The starting design is a nanobody directed at a DUF4345 domain-containing protein from Frankia.

Target sequence: MDDDRERRLAILCQLTGATCVAISAFHLALGTNRTVLGAGDVTASVDSHERFVLTIFGGYGLAWLRAARGRPVAVDEVRALSALMAAGGASRLISLAHRGRPHWFHLLLAGVEFALPAATIALTHGELPAGTRDVRPREDGAIA

Starting nanobody: EVQLVESGGGLVQAGGSLRLSCVASGISLSPLGVAWYRQPPGNERDWVATINIVDTDDADSVKGRFTVSRDNAKNTLYLQMNSLEPEDTATYYCWDELHDIWGQGTLVTVSS

Predicted starting complex, target first:
């Protein structure tokens, strides 16, 4: 089996998780007005809602990191987390349909939120659940 | 030069303890995942433990006996090995997953 795909998957999961945690921390530290680009002055109700949602998003980031802590990577968990990200991206399309074009940064995020699930599918395609994957083949000539 | 250097291996009696160190030079250890693997004599390299930004995990064969940790100020990954068994005899390697760099290994021999 391709050990390089396992490594790339693990890196992708960890970058995704770390990014989600960082976004959560950044939004909570600076507040909704400063972190949601294009928002302007939001009401207290919106701010309260956003802080709760971003806290849960941080937990989502932790789940990505936990899925990549062992070897082999927990593929079933990664696929579930990816499906949630794609669903989140799709929900932005509902906003676009009802409210029109947001600040360009949110369109960028929608692109990322579909691209990451596509990448995890590509990295996990054709592999059995984690309990049946072979360990990395040994090739001593690669040590150095 | 960029390298990882393991140390702390040696001969130890069953039930004993060792602490392995892996010092990175030329780069900072990846903030993502860094891991310990081991290669028993005549066998394939096996995963032992990983530490990432928020948590650690370890193989079932070492669960509860080995603890991975890191000290970013010293650019060092550690493996605390307790309750050692003869089956733990192997060359231990550290691995920086992001940079795809392996150390040269340190031999641990556990005698009966």
């Amino acid at each position: 089996m391709d050990d390089d795909r396992e490594r790339r998957l693990a890196i992708l999961c960890q970058l995704t998780g770390a990014t989600c945690v960082a976004i959560s921390a950044f939004h909570l530290a600076l507040g909704t007005n400063r972190t949601v680009l294009g928002a302007g002055d939001v009401t207290a109700s919106v701010d309260s809602h956003e802080r709760f949602v971003l806290t849960i998003f941080g937990g989502y980031g932790l789940a990505w990191l936990r899925a990549a802590r062992g070897r082999p990577v927990a593929v079933d968990e990664v696929r579930a987390l990816s499906a949630l990200m794609a669903a989140g991206g799709a929900s932005r399309l509902i906003s676009l349909a009802h409210r029109g074009r947001p600040h360009w940064f949110h369109l960028l995020l929608a692109g990322v939120e579909f691209a990451l699930p596509a990448a995890t599918i590509a990295l996990t395609h054709g592999e059995l659940p984690a309990g049946t994957r072979d360990v990395r083949p040994r090739e001593d000539g690669a040590i150095a | 030069e960029v390298q990882l250097v393991e140390s702390g291996g040696g001969l130890v009696q069953a039930g004993g303890s060792l602490r392995l160190s892996c010092v990175a030079s030329g780069i900072s250890l990846s903030p993502l995942g860094v891991a310990w693997y081991r290669q028993p004599p005549g066998n394939e390299r096996d995963w032992v433990a990983t530490i990432n930004i928020v948590d650690t995990d370890d193989a079932d064969s070492v669960k509860g006996r080995f603890t991975v940790s890191r000290d970013n100020a010293k650019n060092t990954l550690y493996l605390q090995m307790n309750s050692l068994e003869p089956e733990d005899t192997a060359t231990y390697y550290c691995w920086d997953e992001l940079h795809d760099i392996w150390g040269q290994g340190t031999l641990v021999t556990v005698s009966s």

Residues are numbered sequentially along each chain, without an antibody numbering scheme. All structures and binding outcomes here come from computation, and none is measured.

The nanobody sits across a helical surface and an adjoining loop. Its CDR1 meets the target's Gln14 and Leu15, while CDR3 lies against Arg7 and Ile11 and reaches Arg71. CDR2 covers the target's Leu65, Arg69 and Gly70, and framework Trp47 rests on Gly70 and Arg71. Each new design is made from the best so far, the incumbent, and compared with it.

## Design 1: position 97

The binder is altered by p.Glu97Gln in CDR3. Glu97 forms a salt bridge with the target's Arg71, a hydrogen bond to Gln14 and a backbone hydrogen bond to Arg7. The predicted grip is greatly loosened, and the starting design stays.

No reliable pose emerges. Glutamine preserves the size of glutamate and can still form hydrogen bonds, so the missing negative charge is the likely cause.

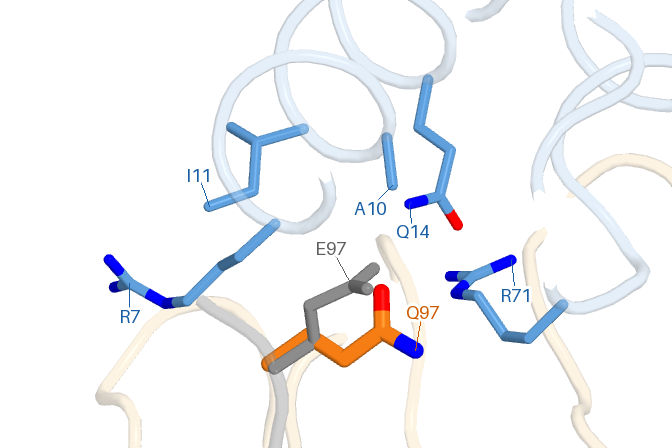
The p.Glu97Gln mutation overlaid on the earlier pose near Arg7, Gln14 and Arg71, with the old side chain gray, the new one orange and target residues blue. Each close-up shows one of several predicted models, with close polar atoms joined by dashes; the description keeps to bonds found in a majority of the models.

## Design 2: position 32

In CDR1, p.Leu32Glu replaces a leucine that rests against the target's Gln14 and Leu15. It renders the binder far less sticky in the model and is dropped.

The variant cannot be placed with confidence. A carboxylate is costly to strip of water, and a neighbor such as the target's Leu15 would offer little in return.

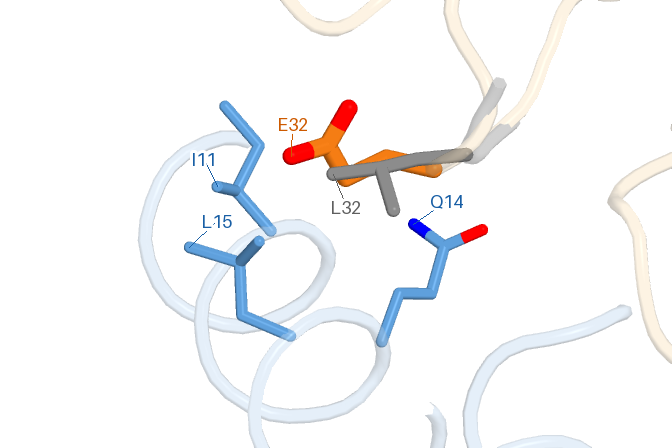
The p.Leu32Glu mutation overlaid on the earlier pose, with target Ile11, Gln14 and Leu15.

## Design 3: position 100

The mutation p.Asp100Val changes a CDR3 aspartate that lies against the target's Arg7 and pairs with Arg136. Owing to it, the predicted complex weakens sharply, and the incumbent stands.

The new contacts are uncertain. Valine is uncharged and branched, plausibly a poorer neighbor for arginines than aspartate.

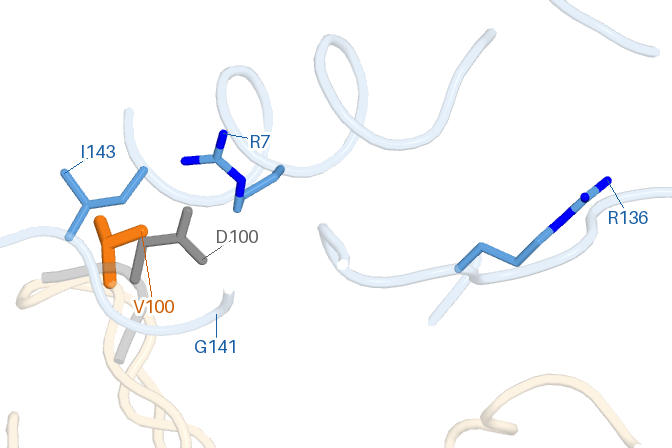
The p.Asp100Val mutation with target Arg7 and Arg136.

## Design 4: position 33

Gly33 of CDR1, which hydrogen bonds through its backbone to the target's Gln14, undergoes p.Gly33Lys. The computed effect on binding is a large reduction, so glycine stays.

The model settles on no clear arrangement. A long, positive side chain may crowd this spot and be repelled by the target's Arg71.

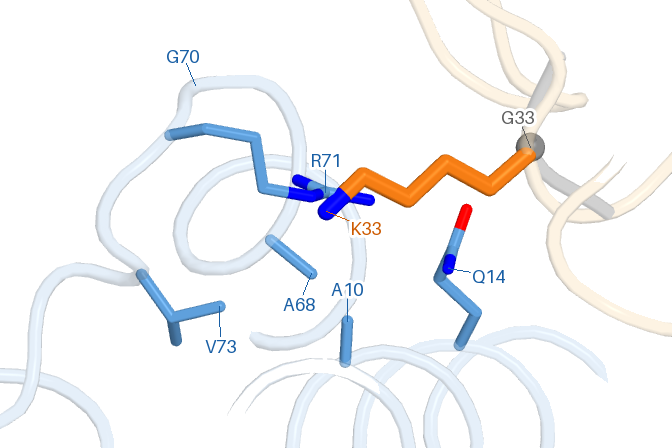
The p.Gly33Lys mutation overlaid on the earlier pose, with target Gln14, Gly70 and Arg71.

## Design 5: positions 33, 34 and 95

This design combines p.Gly33Ala, p.Val34Leu and p.Trp95Phe. Gly33 makes its backbone bond to the target's Gln14, Val34 has no consistent target contact, and Trp95 in CDR3 leans on Arg7. Predicted binding strength grows, and the design becomes the incumbent with all three mutations.

Ala33 keeps the backbone bond, Leu34 likewise makes no lasting contact, and Phe95 only grazes Arg7. These contacts do not explain the gain. Alanine might stiffen CDR1, or leucine might adjust its packing, but no single mutation can be credited.

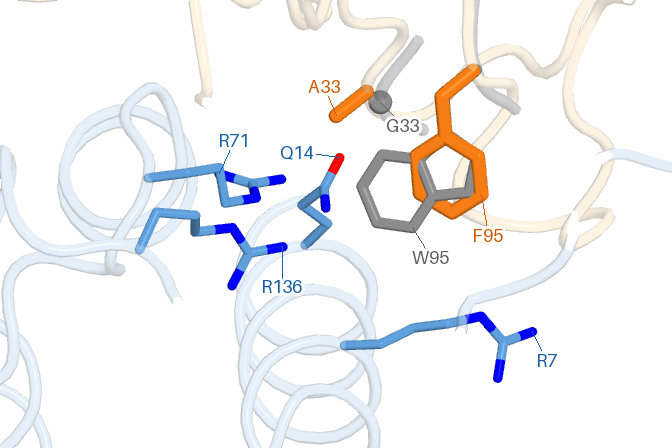
The p.Gly33Ala and p.Trp95Phe mutations with target Arg7, Gln14 and Arg71.

## Design 6: positions 53, 57 and 100

Here p.Ile53Met and p.Asp57Gln in CDR2 accompany p.Asp100Trp. In the incumbent, Ile53 touches the target's Leu65, Asp57 lies along Arg69 and Gly70, and Asp100 both contacts Arg7 and forms a salt bridge with it. By the model's reckoning, the variant is a much weaker binder, and it is set aside.

Its pose is unresolved. Removing two acids from an arginine-rich site may be responsible, though the three mutations cannot be separated.

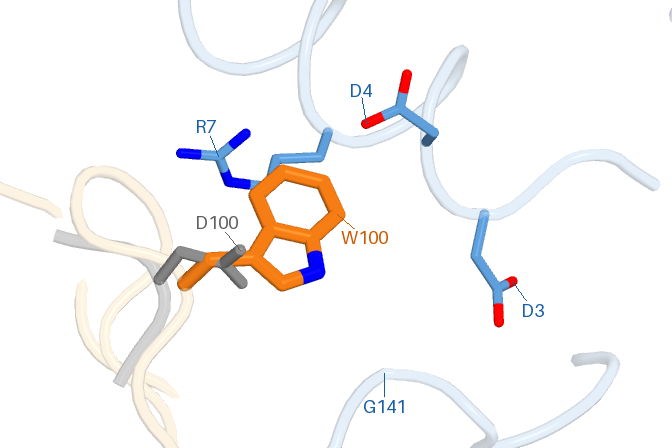
The p.Asp100Trp mutation overlaid on the earlier pose, with target Asp3, Asp4 and Arg7.

## Design 7: position 53

The binder is altered by p.Ile53Leu alone, exchanging the residue against the target's Leu65 for its isomer. The modelled grip is loosened, and Ile53 is retained.

Leu53 makes no sustained contact, and the nanobody shifts. Ala33 and Glu97 lose their hydrogen bonds to the target's Gln14, and Leu98 loses its backbone bond to Arg7. Moving a side-chain branch seems enough to reseat the binder, with costs in the other two CDRs.

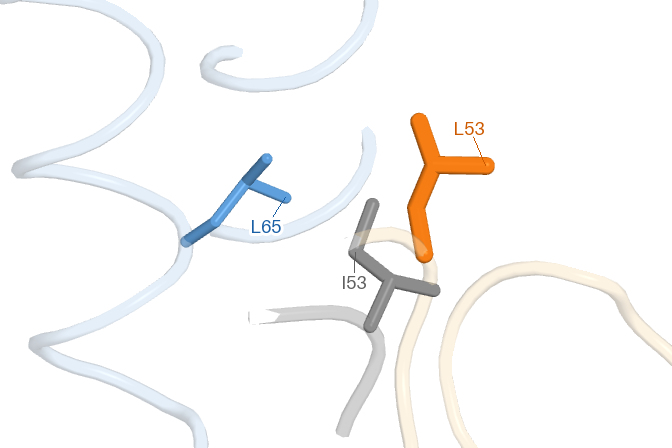
The p.Ile53Leu mutation with target Leu65.

## Design 8: position 50

The CDR2 mutation p.Thr50Arg replaces a threonine that sits against the target's Arg69. It makes the binder much less sticky in the prediction and is not kept.

No dependable pose is found. Arginine probably brings too much bulk, along with a like charge, to the loop bearing the target's Arg69 and Arg71.

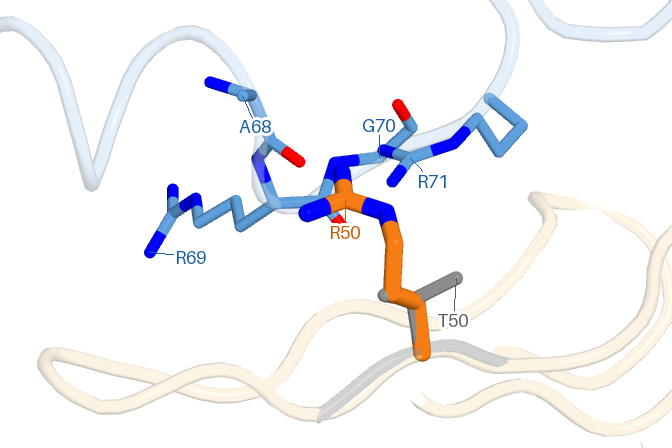
The p.Thr50Arg mutation overlaid on the earlier pose, with target Arg69, Gly70 and Arg71.

## Design 9: position 50

With p.Thr50Ala, the same threonine beside the target's Arg69 is trimmed to a methyl side chain. The computed complex weakens greatly, leaving design 5 as the incumbent.

The placement is again uncertain. Since both a larger and a smaller residue fare badly, threonine's particular shape or its hydroxyl may matter here.

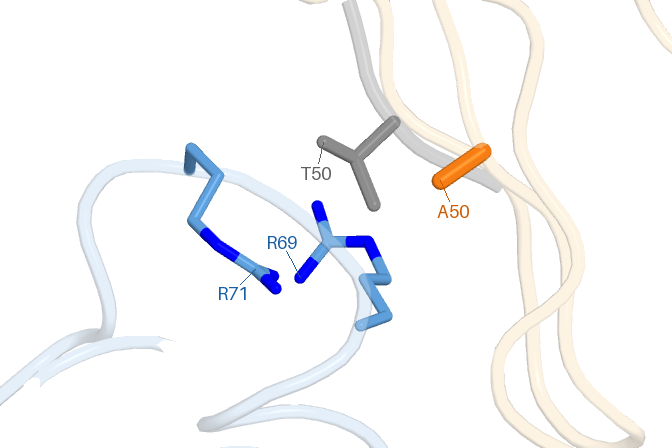
The p.Thr50Ala mutation with target Arg69 and Arg71.

## Design 10: position 98

Leu98 of CDR3 contacts the target's Ile11 and hydrogen bonds through its backbone to Arg7. The effect of p.Leu98Asn on predicted binding is a steep reduction, and the mutation is discarded.

The model gives no trustworthy contacts. Asparagine could in principle keep the backbone bond, which points to the loss of hydrophobic cover for Ile11.

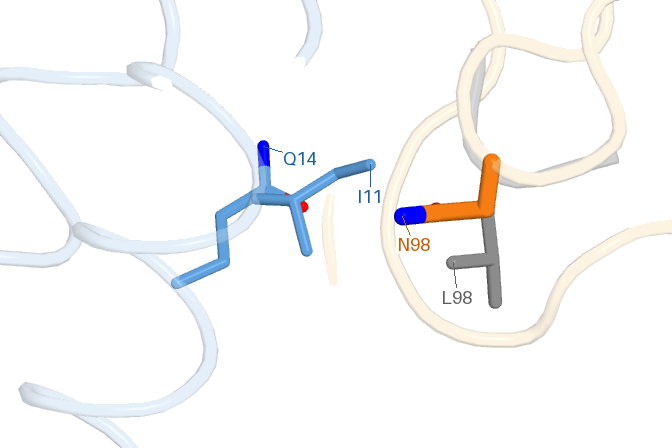
The p.Leu98Asn mutation with target Ile11 and Gln14.

## Design 11: positions 32, 57 and 100

This design joins p.Leu32Ile, p.Asp57Ile and p.Asp100Ala. The original residues meet the target at Gln14 and Leu15, at Arg69 and Gly70, and at Arg7, respectively, the last with a salt bridge. Expected binding strength shrinks drastically, and none of the mutations is carried forward.

No convincing pose appears. The same two acids are removed as in design 6, consistent with a need for negative charge, but the reshaping at position 32 could also contribute.

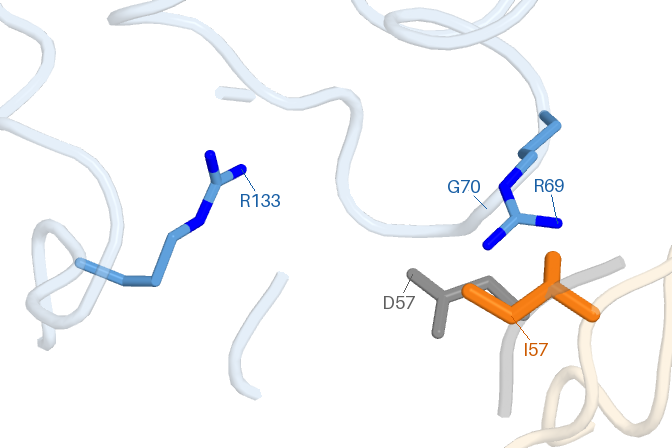
The p.Asp57Ile mutation with target Arg69, Gly70 and Arg133.

## Design 12: position 33

The mutation p.Ala33Ser adds a hydroxyl to a residue whose link to the target is its backbone bond with Gln14. By the model's reckoning, this is a stronger binder, and it becomes the incumbent.

Ser33 keeps that bond and adds side-chain hydrogen bonds to the target's Gln14 and Arg71. The pose shifts, and the binder's Glu97 now also rests against Arg7. Serine appears small enough to fit where lysine does not, while satisfying polar partners that alanine's methyl cannot.

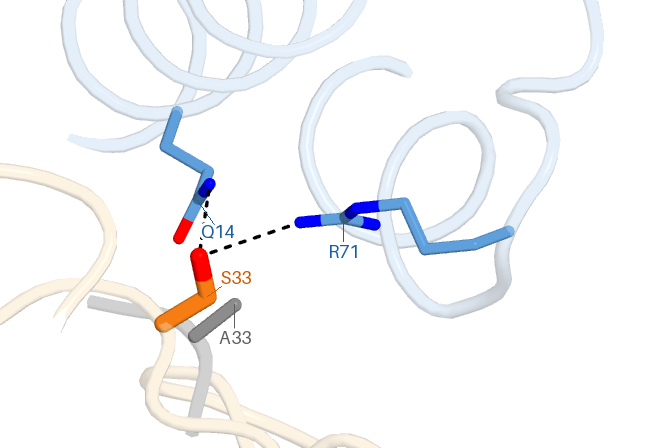
The p.Ala33Ser mutation with target Gln14 and Arg71.

## Design 13: position 97

The binder is altered by p.Glu97Lys. In the incumbent, Glu97 pairs with the target's Arg71, lies against Arg7 and bonds to it through the backbone. The predicted grip is severely loosened, so glutamate stays.

The variant has no well-defined pose. Lysine removes the negative charge, as glutamine does, and probably adds repulsion from both arginines.

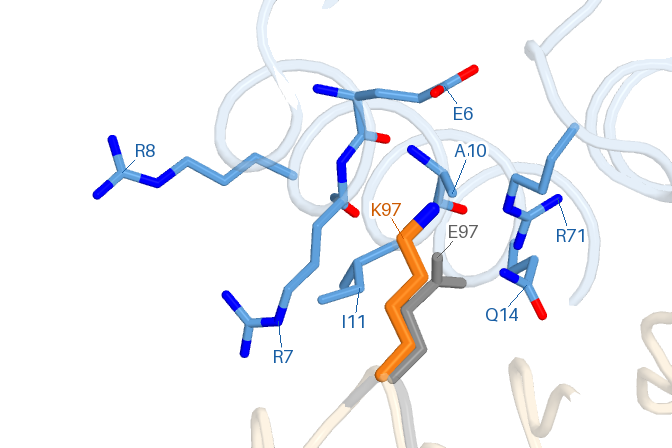
The p.Glu97Lys mutation overlaid on the earlier pose, with target Arg7, Gln14 and Arg71.

## Design 14: position 95

The reversion p.Phe95Trp restores the original residue where phenylalanine only brushes the target's Arg7. It renders the modelled binder stickier and is adopted into the incumbent.

Trp95 lies firmly against Arg7, while the binder's Asp100 loses its salt bridge to that residue. The broader indole ring likely gives the arginine a better surface, outweighing the lost ion pair. This hints that the gain in design 5 comes from position 33 or 34, although the background now differs.

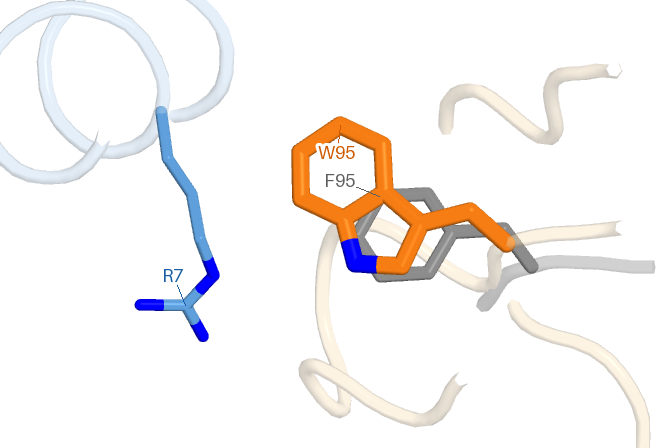
The p.Phe95Trp mutation with target Arg7.

## Design 15: position 97

The mutation p.Glu97Tyr replaces a glutamate that here bonds to the target's Gln14, pairs with Arg71 and makes its backbone bond to Arg7. The predicted complex weakens markedly, and the incumbent is unchanged.

The model cannot position the variant reliably. Amide, amine and aromatic replacements all fare badly, and the simplest inference is that this position needs its carboxylate.

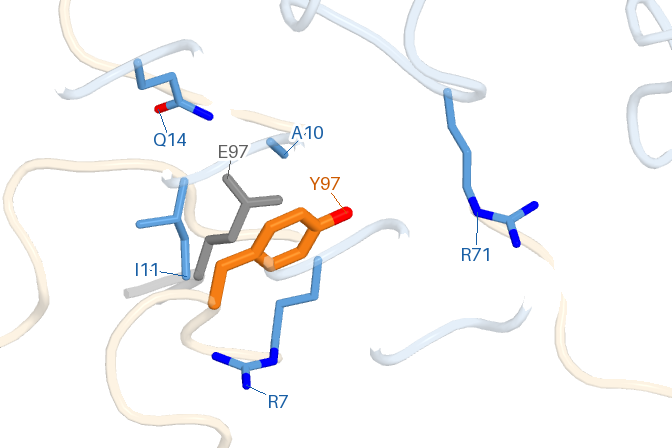
The p.Glu97Tyr mutation with target Arg7, Gln14 and Arg71.

## What the target asks of a binder

Design 14 is the best overall. It differs from the start only by p.Gly33Ser and p.Val34Leu, yet is predicted to bind far better, with moderate confidence in the modelled interface.

Final nanobody: EVQLVESGGGLVQAGGSLRLSCVASGISLSPLSLAWYRQPPGNERDWVATINIVDTDDADSVKGRFTVSRDNAKNTLYLQMNSLEPEDTATYYCWDELHDIWGQGTLVTVSS

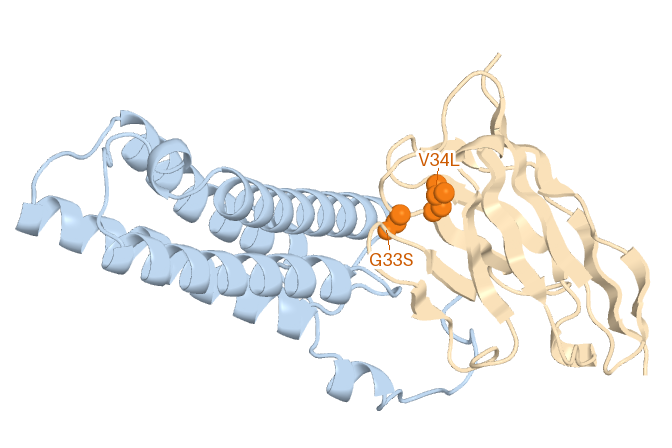
The final complex, with the target pale blue, the binder pale orange and side chains that differ from the start shown as orange spheres.

The predictions favor acidic residues facing the target's arginines. Binder Glu97, paired with Arg71, is the clearest case. Asp55 and Asp57 both pair with Arg69 in the final model, though neither is tested alone. Asp100 beside Arg7 is preferred to valine, even though its salt bridges come and go.

They also favor a small hydrogen-bonding serine at binder position 33, between the target's Gln14 and Arg71, and tryptophan at 95 against Arg7. Leucines at 32 and 98 suit the target's Leu15 and Ile11. Shape appears to matter in CDR2, where threonine is preferred at 50 and isoleucine at 53, although Ile53 is not among the final contacts. Trp47, Asn52 and Val54 complete the interface untested, and the contribution of Leu34 is unresolved.

The predictions argue against removing the interface acids, placing long positive side chains near the target's arginines, or putting polar residues against its hydrophobic ones.